# Designing a minibinder for a DUF4219 domain-containing protein

The target is a DUF4219 domain-containing protein from Austropuccinia psidii MF-1.

Target sequence: MPEKPLLNNTSHIPILDGHNYTLWSIMMDVELSARGLREFCHSDTPLSSDPSKLIEWNQDNIEVVQLILSRLHQEIIISIVDRLTVKSAKALWAKITIKFAFQTVTNRGRTWVHW

Starting minibinder: SKKEEKKESLVFAFFRLLKKSNPGFSGSKKEKKKWVEKNFPNDDDGVNNFLKYLVLRLQADNVAEQAKAAGLSPEEIAAIEAEFKKKAEAVKSA

This is the structural model for those sequences.
């Protein structure tokens, strides 16, 4: 992984703005899959006594967090980032899913997050 | 500009998180703003690099905790934490 990537080839992923979650989530999932990083959105940190594996996993997890944050509108970043979501691609992905996926599923009297 | 105002709000939100993770860093609001402007250009690359810096700095403590839970020695823990802090510093003005 380049030490200082310019997030190469990510301009095709739209900036999440509260209205385009479905497209954003599909395009982000495709990009993460292409990088072999999709699993970080769905898996907990593995416990390992091998320093190399611990470093490698955390570097990959950080890359996913940074990629996701780079494709969010800044107002959304401010509302999403906390001590947990900045540490964990899984937690970050889950919080975004909760906030935005349910907004597009129903309006039949259900509570939804307003942006 | 609208981007500049939103970047300022993001800066202060993240410095609140960073302060809790690194209590020695407590500069005034004005000092923090000057530090960000010095180290990260006010454009999309600068915003992305600033986010990268903050994630790495906040994660240095997390990685140290993971290493401790995994049974690594104090020397290994310190080395791993230092590596992530070095990566954060390398993002500044780059």
């Amino acid at each position: 992984m380049p030490e200082k990537p310019l997030l190469n080839n990510t301009s095709h992923i739209p900036i999440l703005d509260g209205h385009n979650y479905t497209l954003w989530s599909i395009m982000m999932d495709v990009e993460l899959s292409a990088r072999g990083l999709r699993e970080f959105c769905h898996s907990d940190t593995p416990l390992s006594s091998d320093p190399s594996k611990l470093i490698e996993w955390n570097q990959d997890n950080i890359e996913v967090v940074q990629l996701i944050l780079s494709r969010l509108h800044q107002e959304i970043i401010i509302s999403i980032v906390d001590r947990l979501t900045v540490k964990s691609a899984k937690a970050l992905w889950a919080k975004i899913t909760i906030k935005f996926a349910f907004q597009t599923v129903t309006n039949r009297g259900r509570t939804w997050v307003h942006w | 500009s609208k981007k500049e105002e939103k970047k300022e709000s993001l800066v202060f939100a993240f410095f609140r998180l960073l302060k809790k993770s690194n209590p020695g860093f407590s500069g005034s609001k004005k000092e923090k703003k000057k530090w960000v402007e010095k180290n990260f250009p006010n454009d999309d690359d600068g915003v992305n690099n600033f986010l990268k810096y903050l994630v790495l700095r906040l994660q240095a403590d997390n990685v140290a905790e993971q290493a401790k839970a995994a049974g690594l020695s104090p020397e290994e823990i310190a080395a791993i934490e230092a590596e992530f802090k070095k990566k954060a510093e390398a993002v500044k003005s780059a």

All structures and binding changes described here are a computational model's predictions, not experimental observations.

## Round 1: L72T + A94Y

The binder's loop residue L72 rests against target S49 and P51, while its terminal A94 has no steady partner. The pair of swaps is predicted to impair binding severely, and the model cannot place the variant reliably. Threonine may offer the proline too little nonpolar surface, though A94Y could also contribute. The starting design remains the current lead.

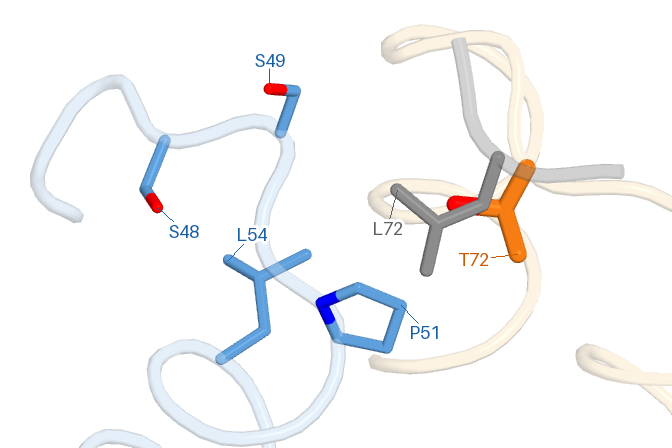
L72T near target S49, P51 and L54, with the old side chain gray, the new one orange and target residues blue. Dashes in these pictures mark polar contacts in a single prediction; the discussion ignores those that don't recur across predictions.

## Round 2: L17I + S21D

In the binder's first helix, L17 touches target V81 and D82, and S21 makes no lasting contact. Predicted binding is essentially unchanged. I17 additionally reaches target R83, and D21 forms a salt bridge with it, but exposed salt bridges often barely repay the water they displace. Neither swap is kept.

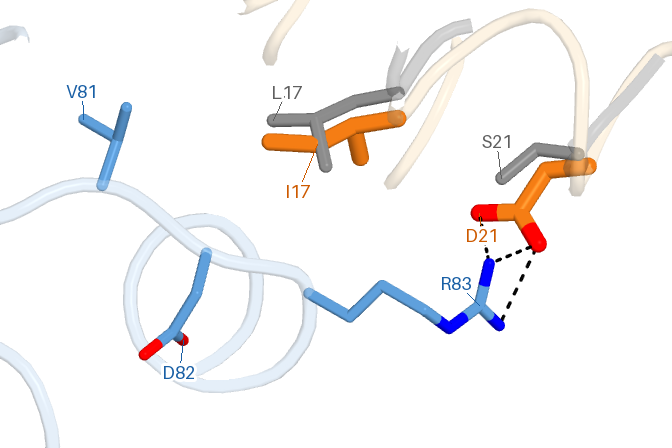
L17I + S21D beside target V81, D82 and R83.

## Round 3: S9A + K52G

Binder S9 grazes target I78. K52, in the third helix, lies against target Q66 and hydrogen-bonds to its backbone. These swaps are expected to reduce affinity, and no dependable pose emerges. Glycine removes the side chain and tends to loosen helices, making it the likelier cause. Both are discarded.

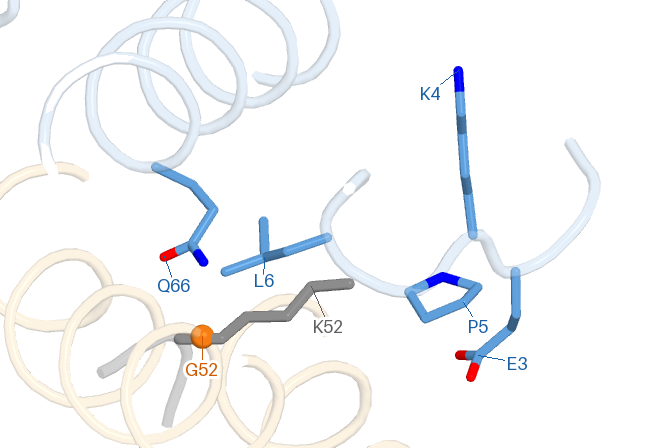
K52G with target E3, K4, P5, L6 and Q66.

## Round 4: K52Y + V63N + Q66S + L72G

Binder K52 meets target Q66, V63 meets N58, and L72 meets S49 and P51. The binder's own Q66 touches target L54 and hydrogen-bonds to N58. Predicted binding is sharply reduced, with the placement left uncertain. Shortening residues 66 and 72 probably strips away useful contact, but no single swap can be blamed. The current lead stands.

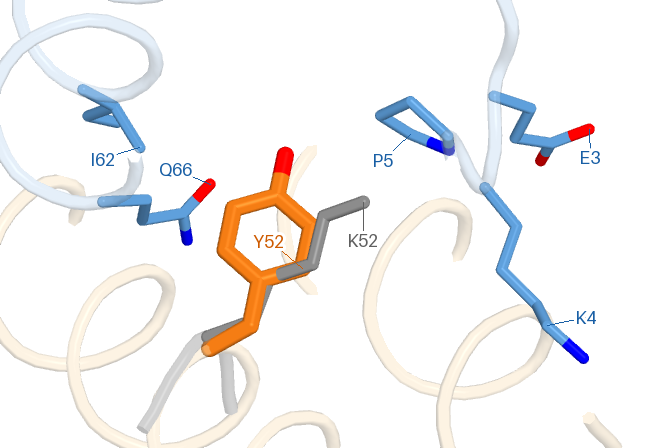
K52Y laid onto the earlier design's pose, near target E3, K4, P5, I62 and Q66.

## Round 5: L56Y + Q59N

Both third-helix residues contact target I62, and binder Q59 also lies along target K87 and hydrogen-bonds to the backbone of V86 and K87. The change is predicted to improve binding, and this variant becomes the current lead. Y56 still covers I62, while N59 keeps its contacts except the bond to K87. The contacts do not explain the gain, though a broader ring and a shorter amide may fit more snugly.

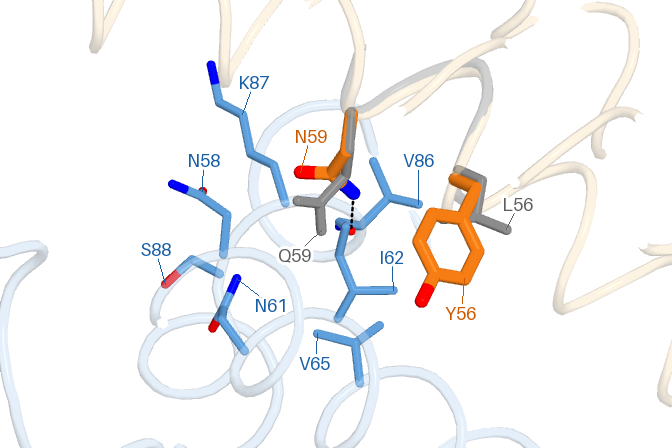
L56Y + Q59N among target N58, N61, I62, V65, V86, K87 and S88.

## Round 6: L10M + L17M + Q66Y + F84M

Binder L10 touches target Q74 and I77, L17 touches V81 and D82, and Q66 engages L54 and N58. In the fourth helix, F84 spans target I55, N58, Q59 and I62. The set is predicted to weaken binding greatly and is dropped. No clear arrangement is found. Flexible methionines may define the surface poorly, and tyrosine may not reproduce the amide's hydrogen bond.

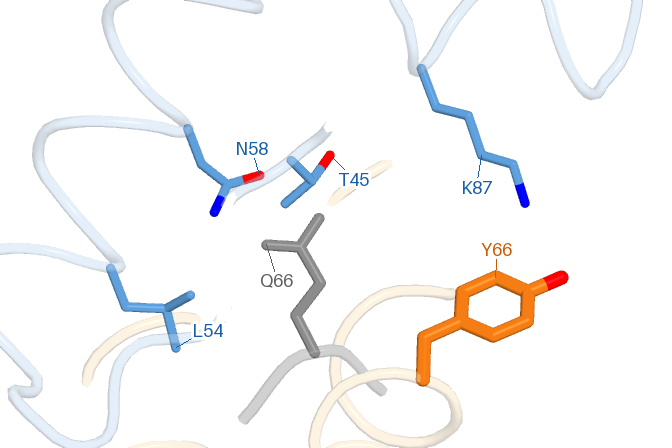
Q66Y overlaid on the earlier pose, with target T45, L54, N58 and K87.

## Round 7: A67R + I80V

Binder A67 brushes target L54, and I80 sits against I55. Expected affinity is greatly reduced, and the model settles on no convincing complex. A long, charged arginine may be hard to accommodate beside the leucine, although the smaller valine's effect cannot be separated out. Neither swap carries forward.

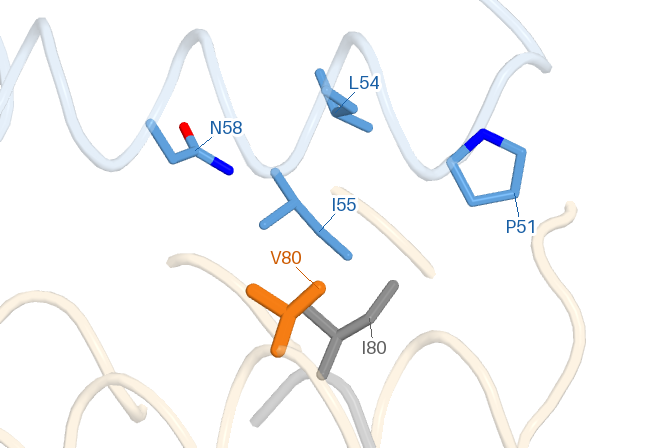
I80V facing target P51, L54, I55 and N58.

## Round 8: R16V + E76V

Binder R16 has no regular target partner, and E76 only skims P51. Predicted binding is much reduced, with no trustworthy pose, so the current lead stays. Such sparse contacts do not account for the loss. Valine is a poorer helix former than either original residue, so the binder's own structure may suffer.

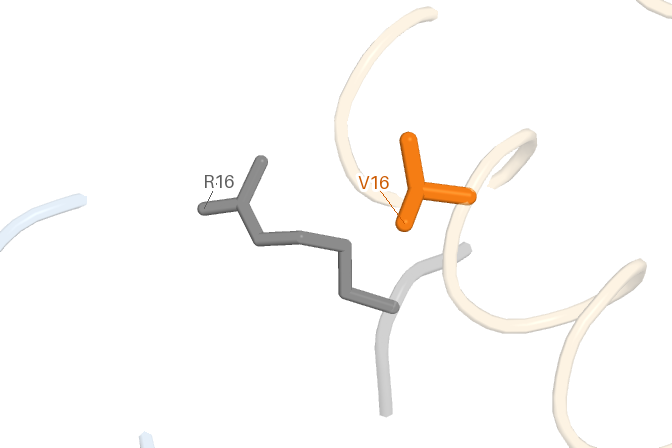
R16V laid onto the earlier pose, with no target residue close enough to draw.

## Round 9: Y56F + K87N

Binder Y56 covers target I62, and binder K87 leans on target Q59. Together the swaps are predicted to impair binding markedly and are rejected. F56 still meets I62, but N87 hardly reaches Q59, and contact with target I78 passes from binder A13 to L10. The missing hydroxyl or the lysine's lost reach could matter, though these shifts look small for the penalty.

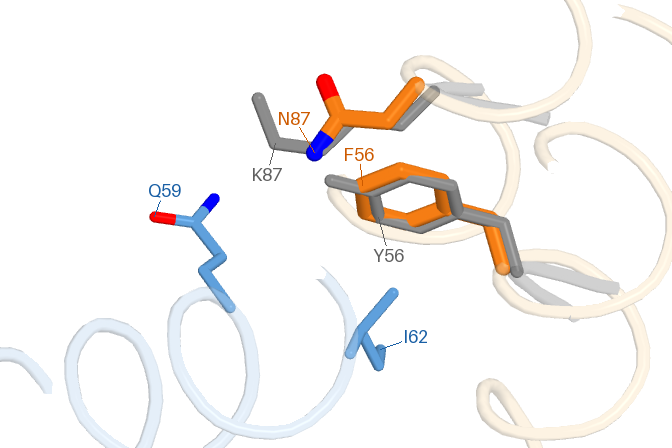
Y56F + K87N alongside target Q59 and I62.

## Round 10: A13K + L17I + N62R

Binder A13 contacts target I78, L17 contacts V81 and D82, and N62 contacts K87. This combination is expected to enhance affinity and becomes the current lead. K13 retains I78, I17 adds R83, and R62 hydrogen-bonds to target T45 and the K87 backbone. Binder L10, L51 and L58 pick up target I78, L69 and K87 respectively, while K52 loses its packing against Q66.

L17I brought no predicted gain alongside S21D, so the long basic side chains are the likelier contributors. Both combine a nonpolar stem with a hydrogen-bonding tip.

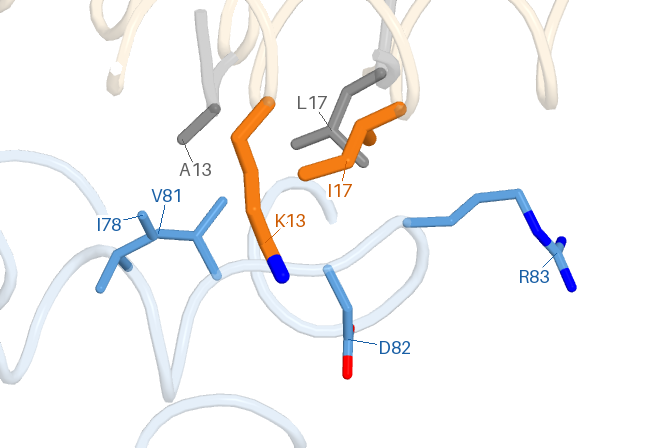
A13K + L17I next to target I78, V81, D82 and R83.

## Round 11: K20E + I80M

Binder K20 has no steady contact in the current lead, though it began close to the like-charged target R83, and I80 touches I55. Predicted binding is improved, and both swaps are kept. E20 just reaches R83, and M80 spreads across target P51, L54 and I55. Binder K6 gains a salt bridge to target E75 and R62 meets W57, while V63 loses L54. Better charge matching, wider nonpolar coverage or both may be responsible.

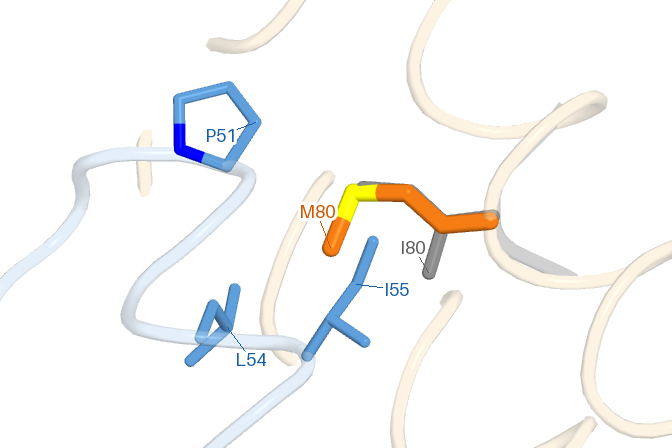
I80M against target P51, L54 and I55.

## Round 12: K2Y + N59Y

Binder K2 makes no stable contact, whereas N59 sits against target I62 and K87 and hydrogen-bonds to the V86 backbone. The swaps are predicted to weaken binding substantially and are set aside.

Y2 finds no partner. Y59 adds target N58 and hydrogen-bonds to N61 and the backbone of K87 and S88, but gives up V86. Binder K13, V55 and Y56 also lose packing against target I78, V65 and Q66 respectively. The ring may make its own contacts by prying its neighbors away.

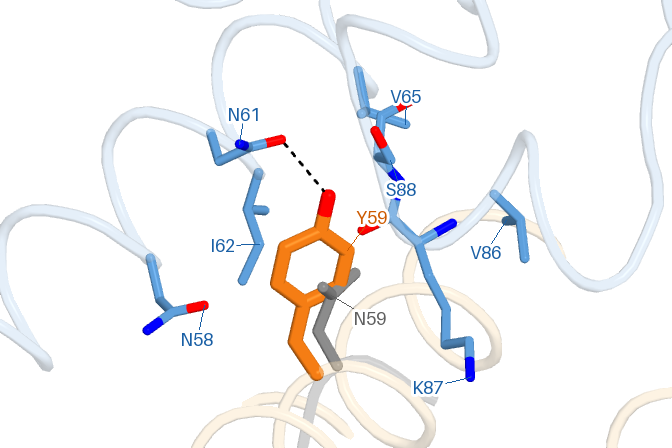
N59Y amid target N58, N61, I62, V65, V86, K87 and S88.

## Round 13: L10V + A67L

Binder L10 reaches target Q74, I77 and I78, while A67 lightly meets L54. A large reduction in affinity is expected, so the current lead holds. V10 falls short of I77. L67 reaches target P51, L54 and I55, but binder M80 loses P51 and L54, and A70 loses S49. Leucine seems to compete for occupied space, consistent with the earlier arginine at 67.

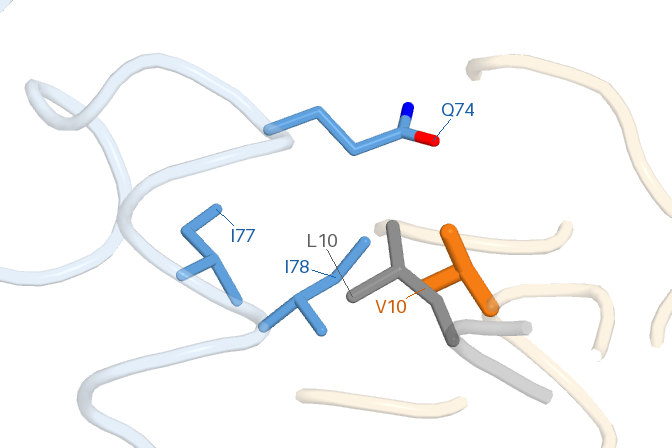
L10V near target Q74, I77 and I78.

## Round 14: K2I + N59D

Here again the swaps replace the binder's unengaged K2 and the N59 that bonds to the target's V86 backbone. Predicted binding is strongly reduced, the docking is uncertain, and the variant is dropped. Aspartate matches asparagine in size but lacks its hydrogen-bond donor and may bury a charge. That is a plausible cause, though position 2 changes too.

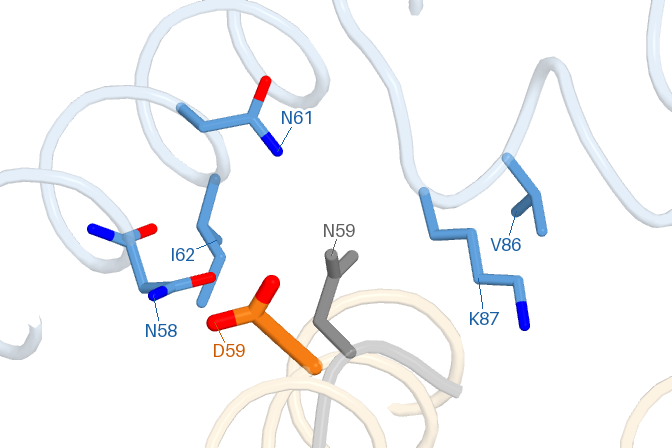
N59D with target N58, N61, I62, V86 and K87.

## Round 15: K13A + L54Q + Y56L + E76Q

Binder K13 touches target I78 and hydrogen-bonds to the backbone of I78 and V81. Binder L54 meets target V86, Y56 meets I62 and Q66, and E76 grazes P51. The group is predicted to impair binding heavily, yields no reliable pose and is not kept. Alanine cannot supply the lysine's bonds, leucine offers less surface than tyrosine, and glutamine puts polarity against a valine. Any of these could contribute.

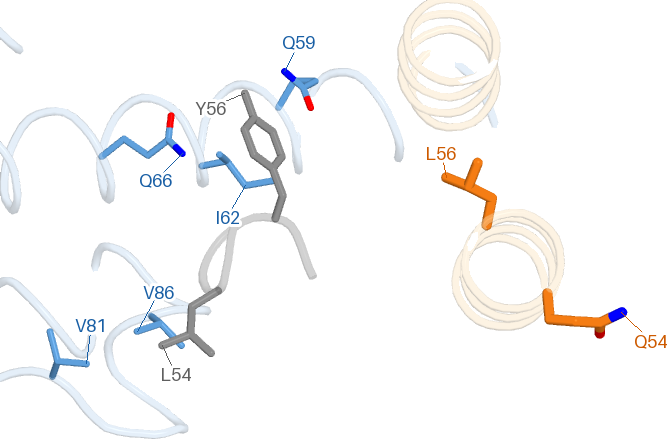
L54Q + Y56L laid onto the earlier pose, near target Q59, I62, Q66, V81 and V86.

## Round 16: F14K + L51D + K52D + E83P

Binder F14 covers target I77 and V81, and L51 covers L69 and I77. K52 just touches target Q66, and E83 rests against I55. These swaps are expected to reduce affinity drastically, and the model finds no credible placement. Charges on a hydrophobic patch are probably costly, as is proline within a helix. The current lead is retained.

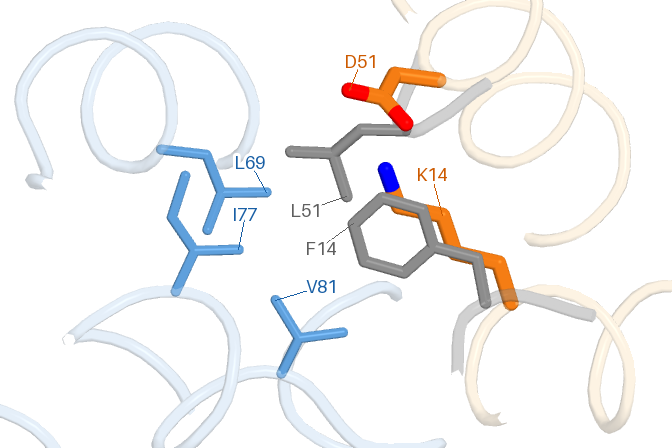
F14K + L51D overlaid on the earlier pose, with target L69, I77 and V81.

## Round 17: K7R + S9A + D45K + M80A

Binder K7 and D45 have no consistent partners, S9 brushes target I78, and M80 covers P51, L54 and I55. The combination is predicted to strengthen binding and becomes the current lead.

R7 and K45 stay unengaged, A9 still brushes I78, and A80 keeps only I55. Binder V63 regains target L54 and E76 settles against P51, while R62 loses W57. Alanine may let neighbors approach and favor the helices, but the contacts give no clear explanation. Bulk at 80 appears dispensable, and the return of S9A points further toward K52G in round 3.

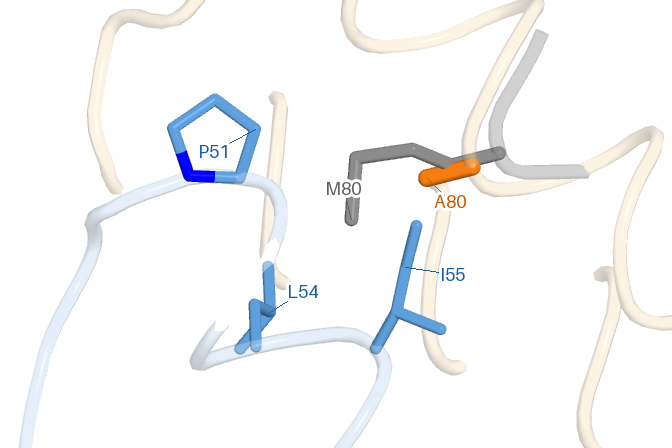
M80A opposite target P51, L54 and I55.

## Round 18: L72M + F84V

Binder L72 touches target P51, and F84 bridges I55, N58, Q59 and I62. Predicted binding is greatly reduced, and neither swap survives. M72 keeps P51, but V84 has no steady contact. Binder V55, Y56 and V63 lose target I62, Q66 and L54 respectively, although K52 regains Q66. The ring probably anchors this region, which also fits round 6.

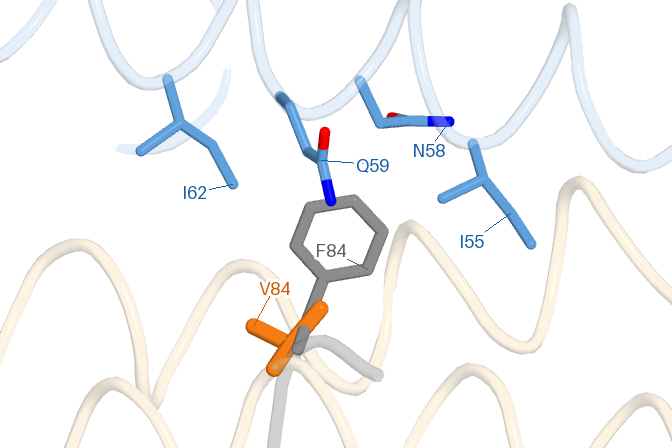
F84V facing target I55, N58, Q59 and I62.

## The final design

The round 17 design is the best overall. It has a confidently modelled interface and is predicted to bind far better than the start. It carries K7R + S9A + A13K + L17I + K20E + D45K + L56Y + Q59N + N62R + I80A.

Final sequence: SKKEEKREALVFKFFRILKESNPGFSGSKKEKKKWVEKNFPNDDKGVNNFLKYLVYRLNADRVAEQAKAAGLSPEEIAAAEAEFKKKAEAVKSA

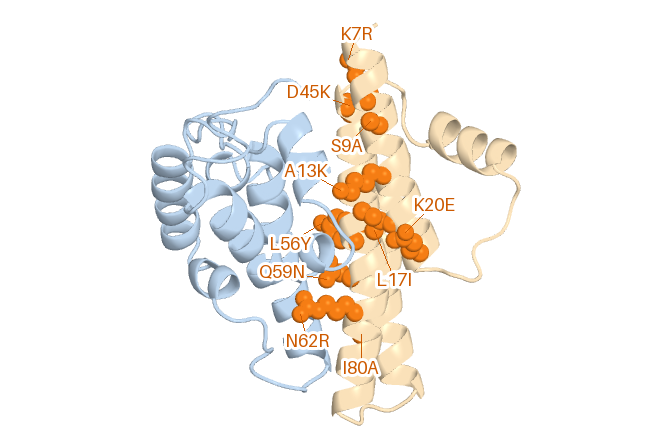
The final complex, with the target pale blue, the binder pale orange and side chains that differ from the start as orange spheres.

## What this target wants from a binder

Every round combines swaps, so individual preferences remain inferences. The predictions favor hydrophobic coverage of two target regions. Binder L10, F14, I17 and L51 cover the patch formed by target L69, I77, I78 and V81. Binder V55, Y56, V63 and F84 cover target L54, I55, I62 and V65, with L72 against P51 and L58 against V86 nearby. Every variant altering L10, L72 or F84 is predicted to bind much more weakly.

Around these regions, the predictions favor polar groups with suitable reach. A compact, neutral amide at binder 59 bonds to the target's V86 backbone, and binder Q66 bonds to target N58. Long basic side chains suit binder 13, which reaches the I78 and V81 backbone, and 62, which reaches the K87 backbone and forms a salt bridge with target D44. Binder K6 pairs with target E75, and the binder's own D44 hydrogen-bonds to target Q74.

Alanine is favored at binder 67 and suffices at 80. The predictions argue against bulk at 59 or 67, aspartate at 59, charges on the hydrophobic patches, and residues that weaken the helices. Extra contacts seem worthwhile only when the neighboring residues stay well seated.